# Designing a minibinder for a cyclophilin-like protein

The target is a cyclophilin TM1367-like domain-containing protein from Candidatus Verstraetearchaeota archaeon, possibly a single domain of it. The binder is a helical protein of 66 residues.

Target sequence: MASYNVNVEEYIIEIEAPSIRPIKIKLIRIKAPLTIQALIKKLPLTTRISKFGKQVIINIPIKTIVEKTSREVKKGEVAYWHASQAMVIYLEDMKLMSPVVIIGEVIKGLEILNEIRSGLGVQIRRVS

Starting binder sequence: MSRRERRRERRERLEILAGYLGFFYDVVKVEEREAAKVSPEVARALRRLRKALARAFKAVEEELKQ

The predicted pose of the binder on its target:
Amino acid sequence: MASYNVNVEEYIIEIEAPSIRPIKIKLIRIKAPLTIQALIKKLPLTTRISKFGKQVIINIPIKTIVEKTSREVKKGEVAYWHASQAMVIYLEDMKLMSPVVIIGEVIKGLEILNEIRSGLGVQIRRVS
Amino acid sequence: MSRRERRRERRERLEILAGYLGFFYDVVKVEEREAAKVSPEVARALRRLRKALARAFKAVEEELKQ
Repeated sequence: MASYNVNVEEYIIEIEAPSIRPIKIKLIRIKAPLTIQALIKKLPLTTRISKFGKQVIINIPIKTIVEKTSREVKKGEVAYWHASQAMVIYLEDMKLMSPVVIIGEVIKGLEILNEIRSGLGVQIRRVS
Repeated sequence: MSRRERRRERRERLEILAGYLGFFYDVVKVEEREAAKVSPEVARALRRLRKALARAFKAVEEELKQ
């Protein structure tokens, strides 16, 4: 039996560091297939996170067209912000002044993102 | 550098700037709310900053329409 399903609907990625339990994020292909494919190709990645205004920001440079955007985000949603070439995780519901491309959501460990300090070194990798 | 290249670079820079101004507006809005819980003076200063960011954002958007 061969897997001919090239239509991967979801990717699971993890944010890891020695001091924390892994944070799991589900990327949902149909929301932004080109952006997500480009992001997955950059993994694994070692970097540092930044935190500002209930947003967790992770620079992951990619080059794609800007897919469908939204100015409304919910706690735990994950988006790509093309102007800064960054993945952003929202720690609360927000109405944004500049729109972003929603790509998925945190499924495990959102509370950990609330607790960690800006500047923490992390590894981000695909797990599925 | 050609005239077309200069125009494209100018537009790109303004689009990036608008993105950052919008981002900082969103950050300051949260910090203003949190500051209000402990320091009305800091919150008032942050509100002034937030409004200035909104004005700058709108000015960049107007420039992009031309």

The target's site includes strand residues Phe52, Gln55, Ile57 and Trp81, helical residues Ala83 and Ser84, and loop residues Gly53, Lys54, Glu92 and Met94 through Ser98. Every structure here, and every gain, loss or tie, comes from calculation rather than experiment.

Each mutant is made from the running best, initially the starting binder, and compared with it. Changed positions lie in the binder's first helix unless noted.

## G22E+E31L+R33Y

What happens when the binder takes glutamate at 22, leucine at 31 and tyrosine at 33?

Result: The predicted effect is strongly negative, and the starting binder stays. The mutant cannot be placed reliably on the target. Binder Gly22 and Glu31 only graze the target, while Arg33 forms a salt bridge with target Glu92. Crowding at 22 or loss of that charge pair could be responsible.

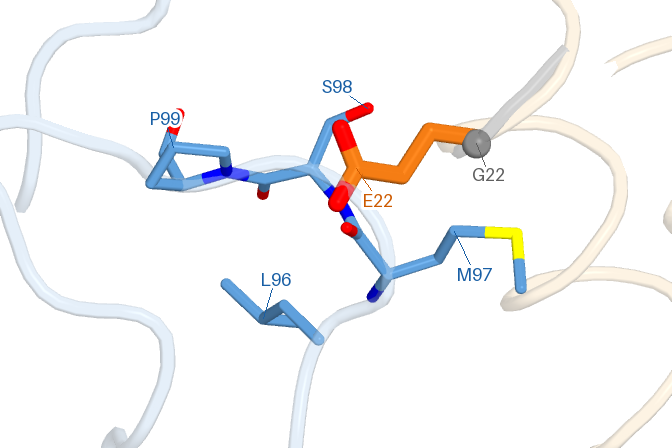
G22E overlaid on the earlier pose near target Leu96, Met97 and Ser98, with the old side chain gray, the new orange and the target blue. Each close-up shows one of several predicted models, with close polar atoms joined by dashes; the text goes by what most predictions agree on, which may be fewer bonds.

## D26G

How does removing the binder's Asp26 side chain play out?

Result: This is computed to be highly unfavorable and is dropped. Asp26 rests against target Leu96 and Met97 and hydrogen-bonds to the Met97 backbone. With glycine, no dependable pose emerges, which suggests that the side chain anchors the helix to this loop.

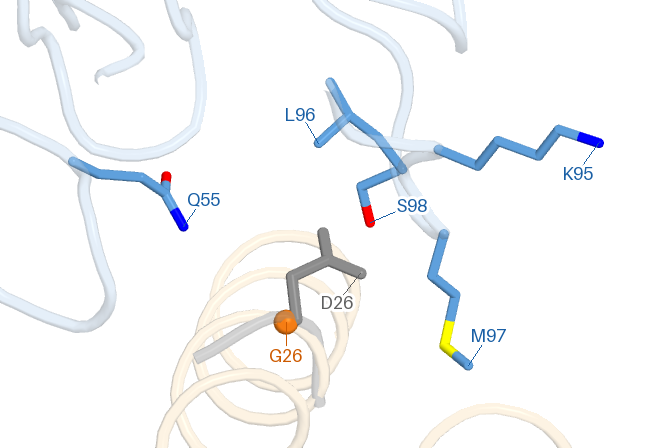
D26G beside target Lys95, Leu96 and Met97.

## Y20H+F24W+V42L

What comes of histidine at 20, tryptophan at 24 and, in the second helix, leucine at 42?

Result: The predicted effect is positive, and this mutant becomes the running best. Binder His20 keeps the tyrosine's contact with target Trp81 and gains Ala83, giving up packing and a hydrogen bond with Ser84. Binder Trp24 reaches target Phe52, whereas Phe24 had no lasting contact. Position 42 remains outside the interface. The added aromatic packing may help, but no change can be credited alone.

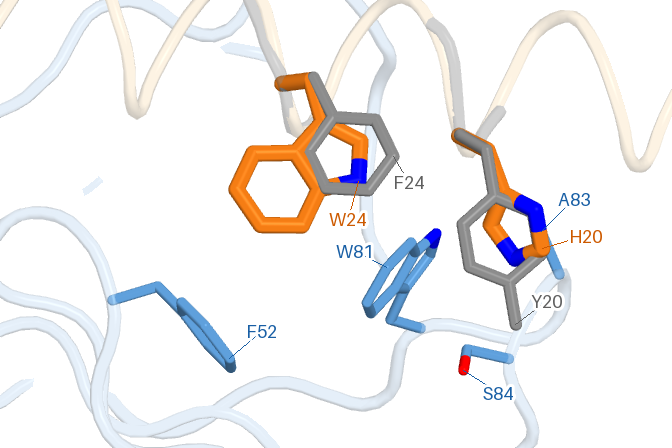
Y20H+F24W with target Phe52, Trp81, Ala83 and Ser84.

## I16M+G22K+V27M

How does the binder fare with methionines at 16 and 27 and lysine at 22?

Result: The combination is computed to be very unfavorable and is discarded. Binder Ile16 brushes target Ala83, Gly22 skims target Met97 and Ser98, and Val27 sits against target Phe52 and Gly53. The mutant's placement is uncertain. Longer side chains may crowd the interface, though which one matters is unclear.

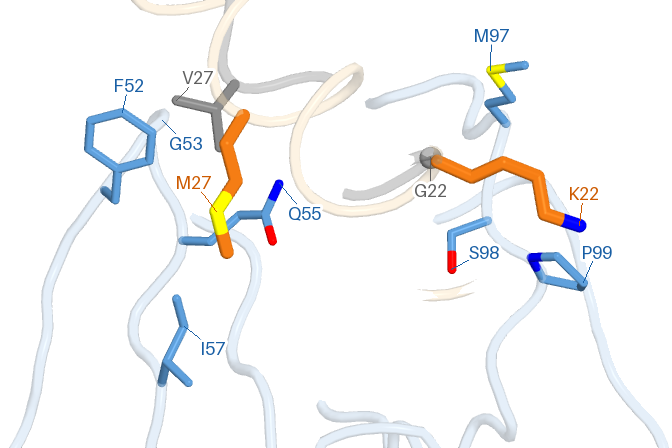
V27M+G22K near target Phe52, Gly53, Met97 and Ser98.

## G19S

What does serine do in place of binder Gly19?

Result: The change is computed to be favorable and joins the running best. Glycine only lightly touches target Trp81, Ala83 and Ser98. Serine hydrogen-bonds to Trp81, and binder Ile16 now settles against target Ala83. A small hydroxyl group seems to add a polar contact without pushing the helix away.

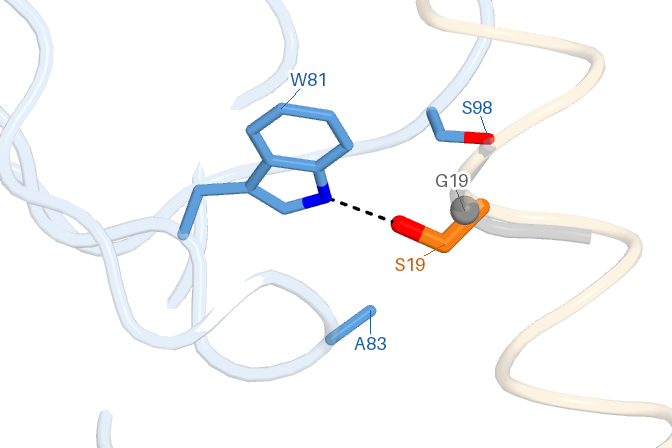
G19S with target Trp81, Ala83 and Ser98.

## G22H

What follows when binder Gly22 alone becomes histidine?

Result: A large negative effect is predicted, so glycine stays. The mutant finds no reliable pose. Glutamate, lysine and histidine differ in charge, yet all appear here in poor mutants, pointing to a lack of room beside target Met97 and Ser98. Only histidine is tested alone.

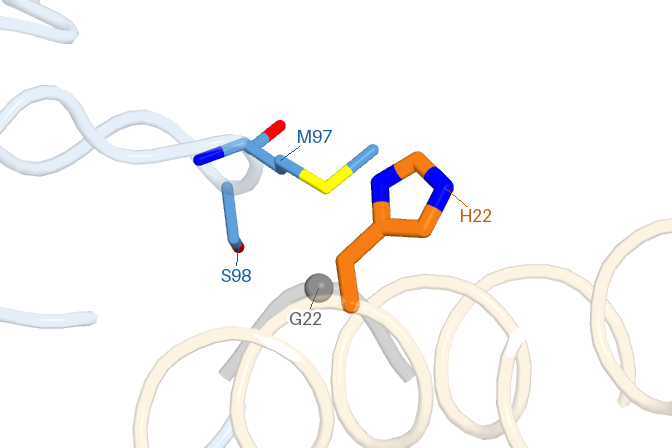
G22H next to target Met97 and Ser98.

## F23M

How does methionine compare with binder Phe23?

Result: It is computed to be much less favorable and is not kept. Phenylalanine nestles among target Phe52, Gln55, Ile57 and Trp81; methionine retains only Trp81. Binder Ile16 and Trp24 also lose their packing, although Glu31 gains a hydrogen bond to the target's Gly53 backbone. A flexible chain apparently cannot fill this space as the flat ring does.

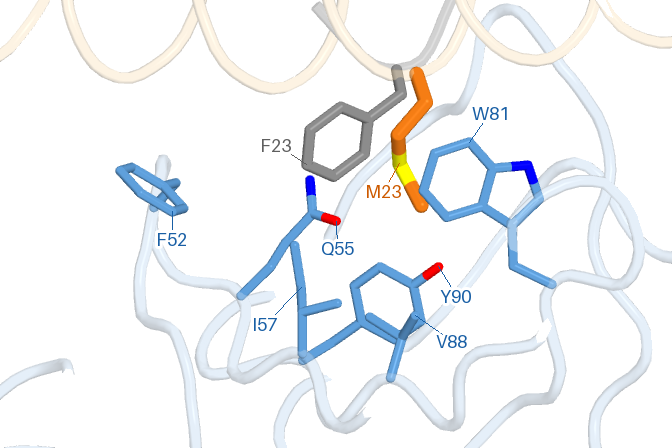
F23M among target Phe52, Gln55, Ile57 and Trp81.

## H20F

What if binder His20 becomes phenylalanine?

Result: The predicted effect is neutral, and histidine remains. Both rings lie against target Trp81 and Ala83, and phenylalanine also reaches Ser84. Histidine's polar nitrogens therefore seem dispensable.

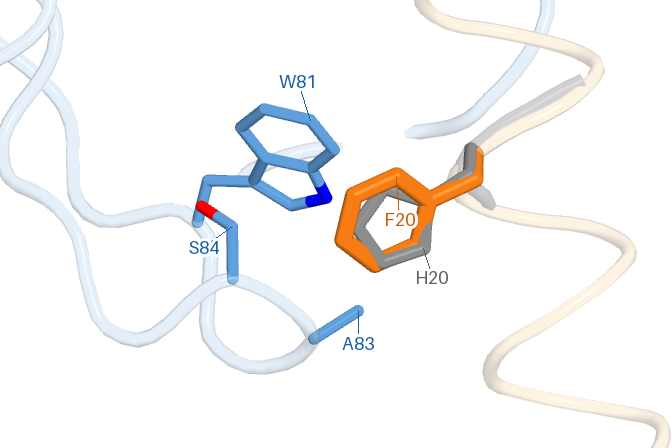
H20F with target Trp81, Ala83 and Ser84.

## H20L+R33E+R47K

What do leucine at 20, glutamate at 33 and second-helix lysine at 47 do together?

Result: Their predicted effect is negative, and none is carried forward. Binder Leu20 holds target Trp81 but loses Ala83. Binder Glu33 puts a negative charge near target Glu92, replacing a salt bridge with likely repulsion. Position 47 makes no sustained contact either way. Both interface changes could contribute.

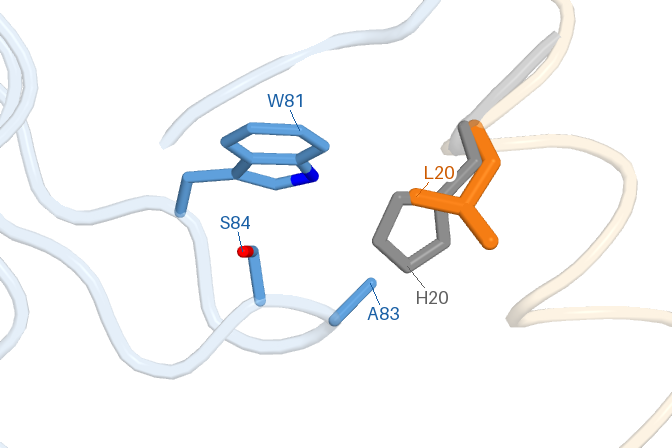
H20L with target Trp81, Ala83 and Ser84.

## D26N

Does it matter if binder Asp26 becomes asparagine?

Result: The computed effect is negligible, so aspartate stays. Asparagine preserves the packing against target Leu96 and the hydrogen bond to the Met97 backbone, and adds one to the Lys95 backbone. Meanwhile, binder Ala18 loses its backbone hydrogen bond to target Ser98. Hydrogen bonding at 26 appears to matter more than charge.

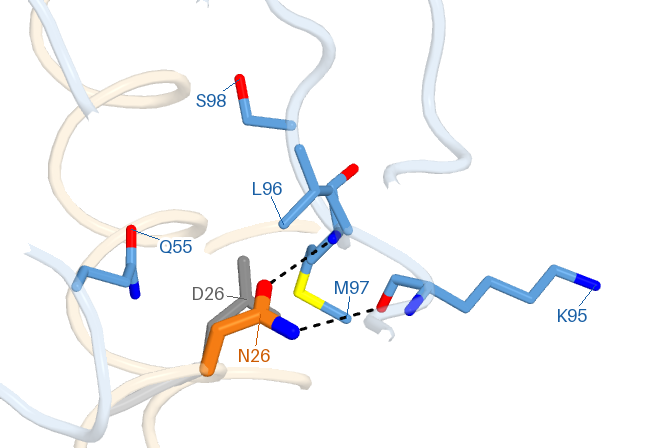
D26N beside target Lys95, Leu96 and Met97.

## I16T

What is the effect of threonine in place of binder Ile16?

Result: Little difference is predicted, and isoleucine is retained. The smaller threonine only grazes target Ala83, and binder His20 also lets go of that residue. Packing against Ala83 evidently contributes little.

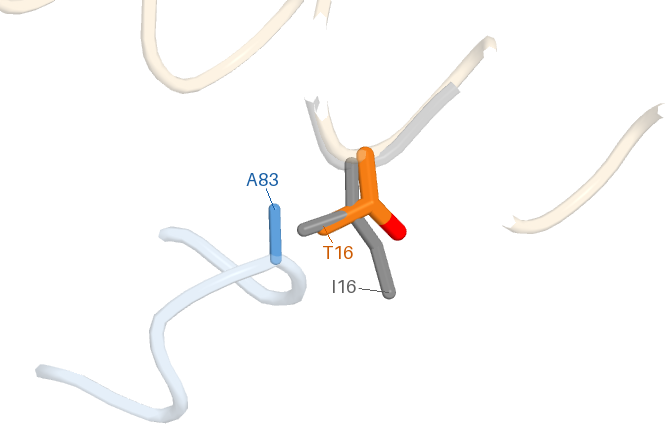
I16T near target Ala83.

## E31F

How does swapping binder Glu31 for phenylalanine turn out?

Result: The swap is computed to be unfavorable and is set aside. Both side chains make only glancing contact with target Gly53, so the contacts do not explain the decline.

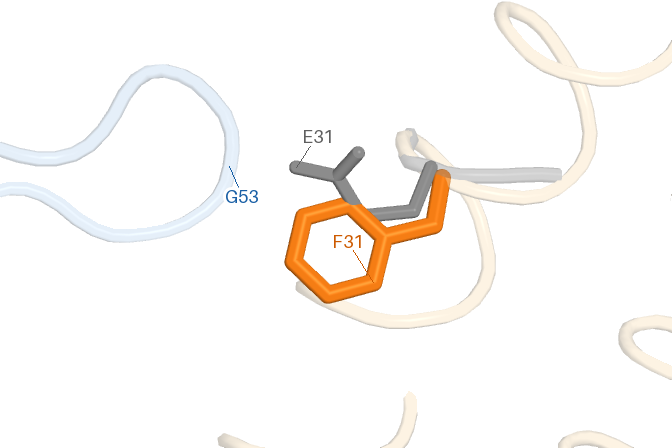
E31F near target Gly53.

## S19L+F23I+E31Q

What happens with leucine at 19, isoleucine at 23 and glutamine at 31?

Result: The predicted effect is sharply negative, leaving the running best unchanged. No trustworthy pose is found. Leucine cannot make binder Ser19's hydrogen bond to target Trp81, and isoleucine lacks Phe23's broad ring. Either loss could matter, and the role of binder Gln31 is unresolved.

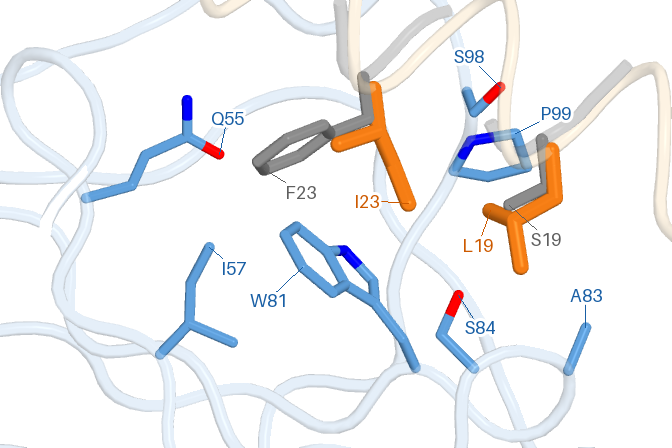
F23I+S19L near target Gln55, Ile57, Trp81 and Ala83.

## S19E

How does glutamate compare with binder Ser19?

Result: Its predicted effect is negative, so serine stays. Glutamate still hydrogen-bonds to target Trp81 and now leans on Ala83. However, binder Ile16 and His20 lose Ala83, and binder Ala18 loses its hydrogen bond to target Ser98. The longer, charged side chain probably disturbs the fit of its neighbors.

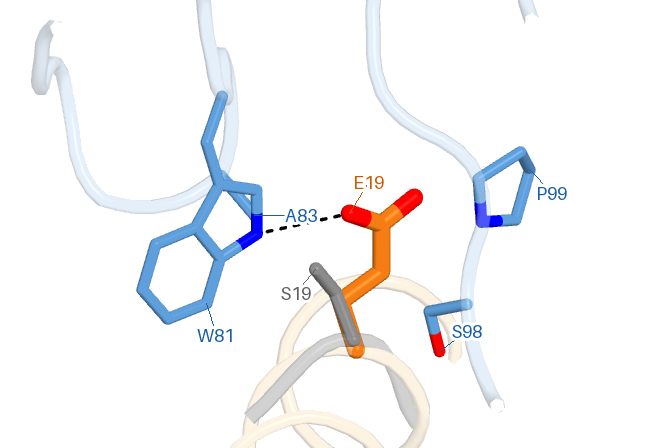
S19E with target Trp81, Ala83 and Ser98.

## Y25F

What comes of removing the hydroxyl from binder Tyr25?

Result: The change is computed to be neutral and is not adopted. Either ring rests against target Met97, suggesting that the nonpolar surface supplies the useful contact.

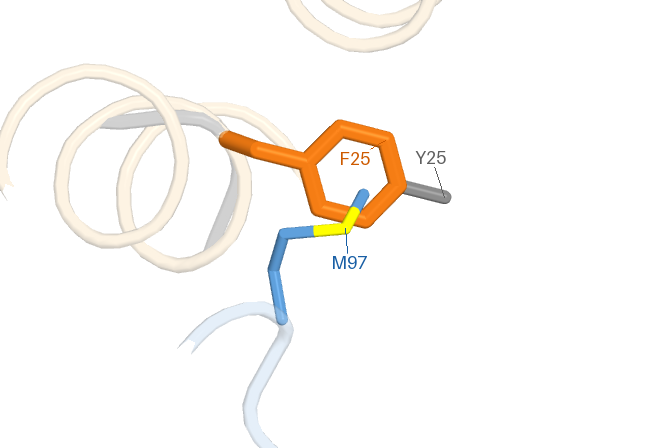
Y25F beside target Met97.

## D26L

What does leucine do in place of binder Asp26?

Result: It is computed to be strongly unfavorable, and aspartate stays. The mutant has no convincing pose. Leucine is similar in shape, but its side chain cannot hydrogen-bond to the target's Met97 backbone. That missing bond would also explain why glycine fares badly while asparagine is tolerated.

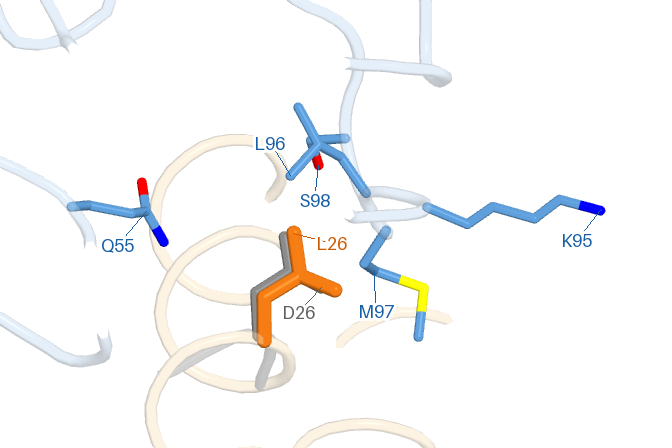
D26L overlaid on the earlier pose near target Lys95, Leu96 and Met97.

## F23E

What if binder Phe23 becomes glutamate?

Result: The prediction shows a large negative effect, and the change is dropped. Glutamate keeps target Trp81 and hydrogen-bonds to Ser84, but abandons Phe52, Gln55 and Ile57. Binder His20 and Asp26 gain contacts, while Ile16, Ala18 and Ser19 lose theirs. As with methionine, new hydrogen bonds seem unable to replace the ring's packing.

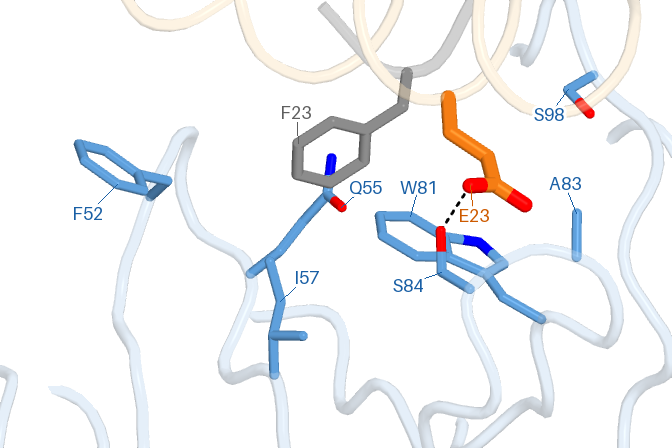
F23E among target Phe52, Ile57, Trp81 and Ser84.

## F23Y+V30F+F57Y

How does the binder respond to phenylalanine at 30 and tyrosines at 23 and second-helix position 57?

Result: The set is computed to be very unfavorable and is not kept. Binder Tyr23 holds target Gln55, Ile57 and Trp81 but loses Phe52. Binder Phe30 adds target Lys54 to valine's contact with Gly53. Binder Tyr57 still lies against target Met97 and gains a hydrogen bond to its backbone. Losing Phe52 may outweigh these gains, though the changes are not separated.

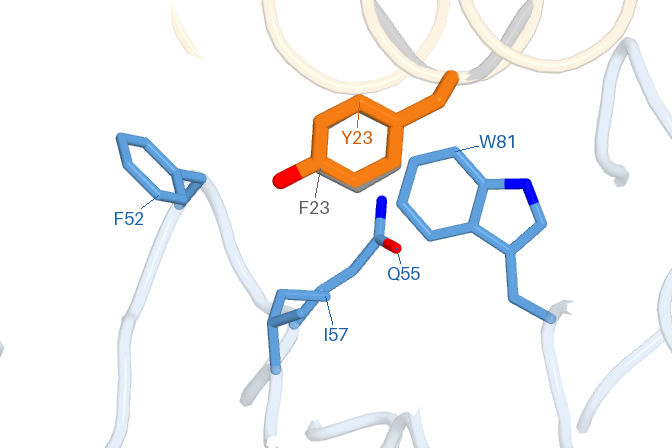
F23Y among target Phe52, Gln55, Ile57 and Trp81.

## V30G

What follows from trimming binder Val30 to glycine?

Result: The predicted effect is negative, so valine remains. Position 30 loses its hold on target Gly53, and binder His20 loses target Ala83. The missing packing is a plausible cause, and glycine may also loosen the helix.

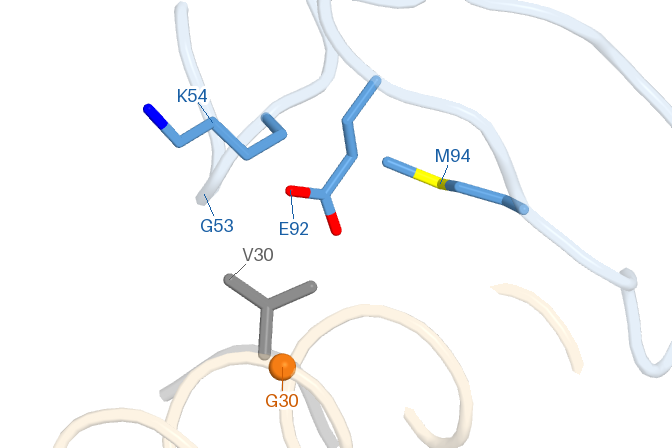
V30G near target Gly53, Lys54 and Glu92.

## The resulting binder

The overall best carries G19S+Y20H+F24W+V42L. It is computed to be far more favorable than the starting binder, and its interface is predicted with confidence.

Final binder sequence: MSRRERRRERRERLEILASHLGFWYDVVKVEEREAAKVSPELARALRRLRKALARAFKAVEEELKQ

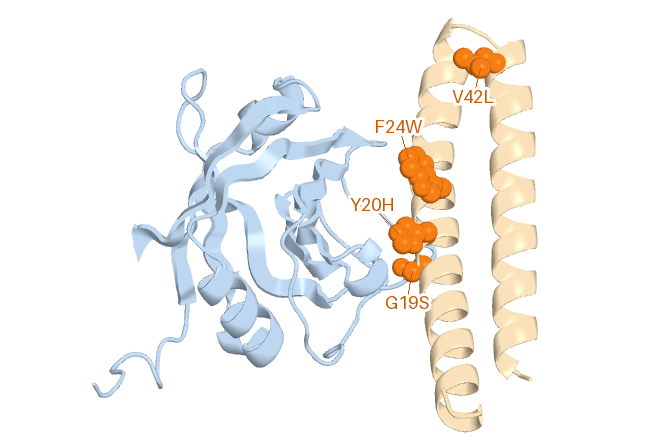
The whole final complex, with the target pale blue, the binder pale orange and side chains that differ from the start as orange spheres.

## What does this target want from a binder?

The predictions favor an interface built around binder positions 19, 22, 23 and 26. Position 23 prefers phenylalanine, spanning target Phe52, Gln55, Ile57 and Trp81. Position 26 needs a short polar side chain, aspartate or asparagine, bonded to the target's Met97 backbone. Serine at 19 suits target Trp81, and glycine at 22 leaves room for the target's loop.

Around this core, histidine or phenylalanine serves at binder position 20, tyrosine or phenylalanine at 25, and valine at 30. Binder Trp24 against target Phe52, Arg33 paired with target Glu92, and Phe57 against target Met97 belong to the favored design, though none is tested alone.

The predictions argue against bulk at binder position 22, glutamate at 19, removing the ring at 23, glycine or leucine at 26, glycine at 30 and phenylalanine at 31. A negative charge at 33 is also suspect. Extra contacts appear to offer little when they come at the expense of the core fit.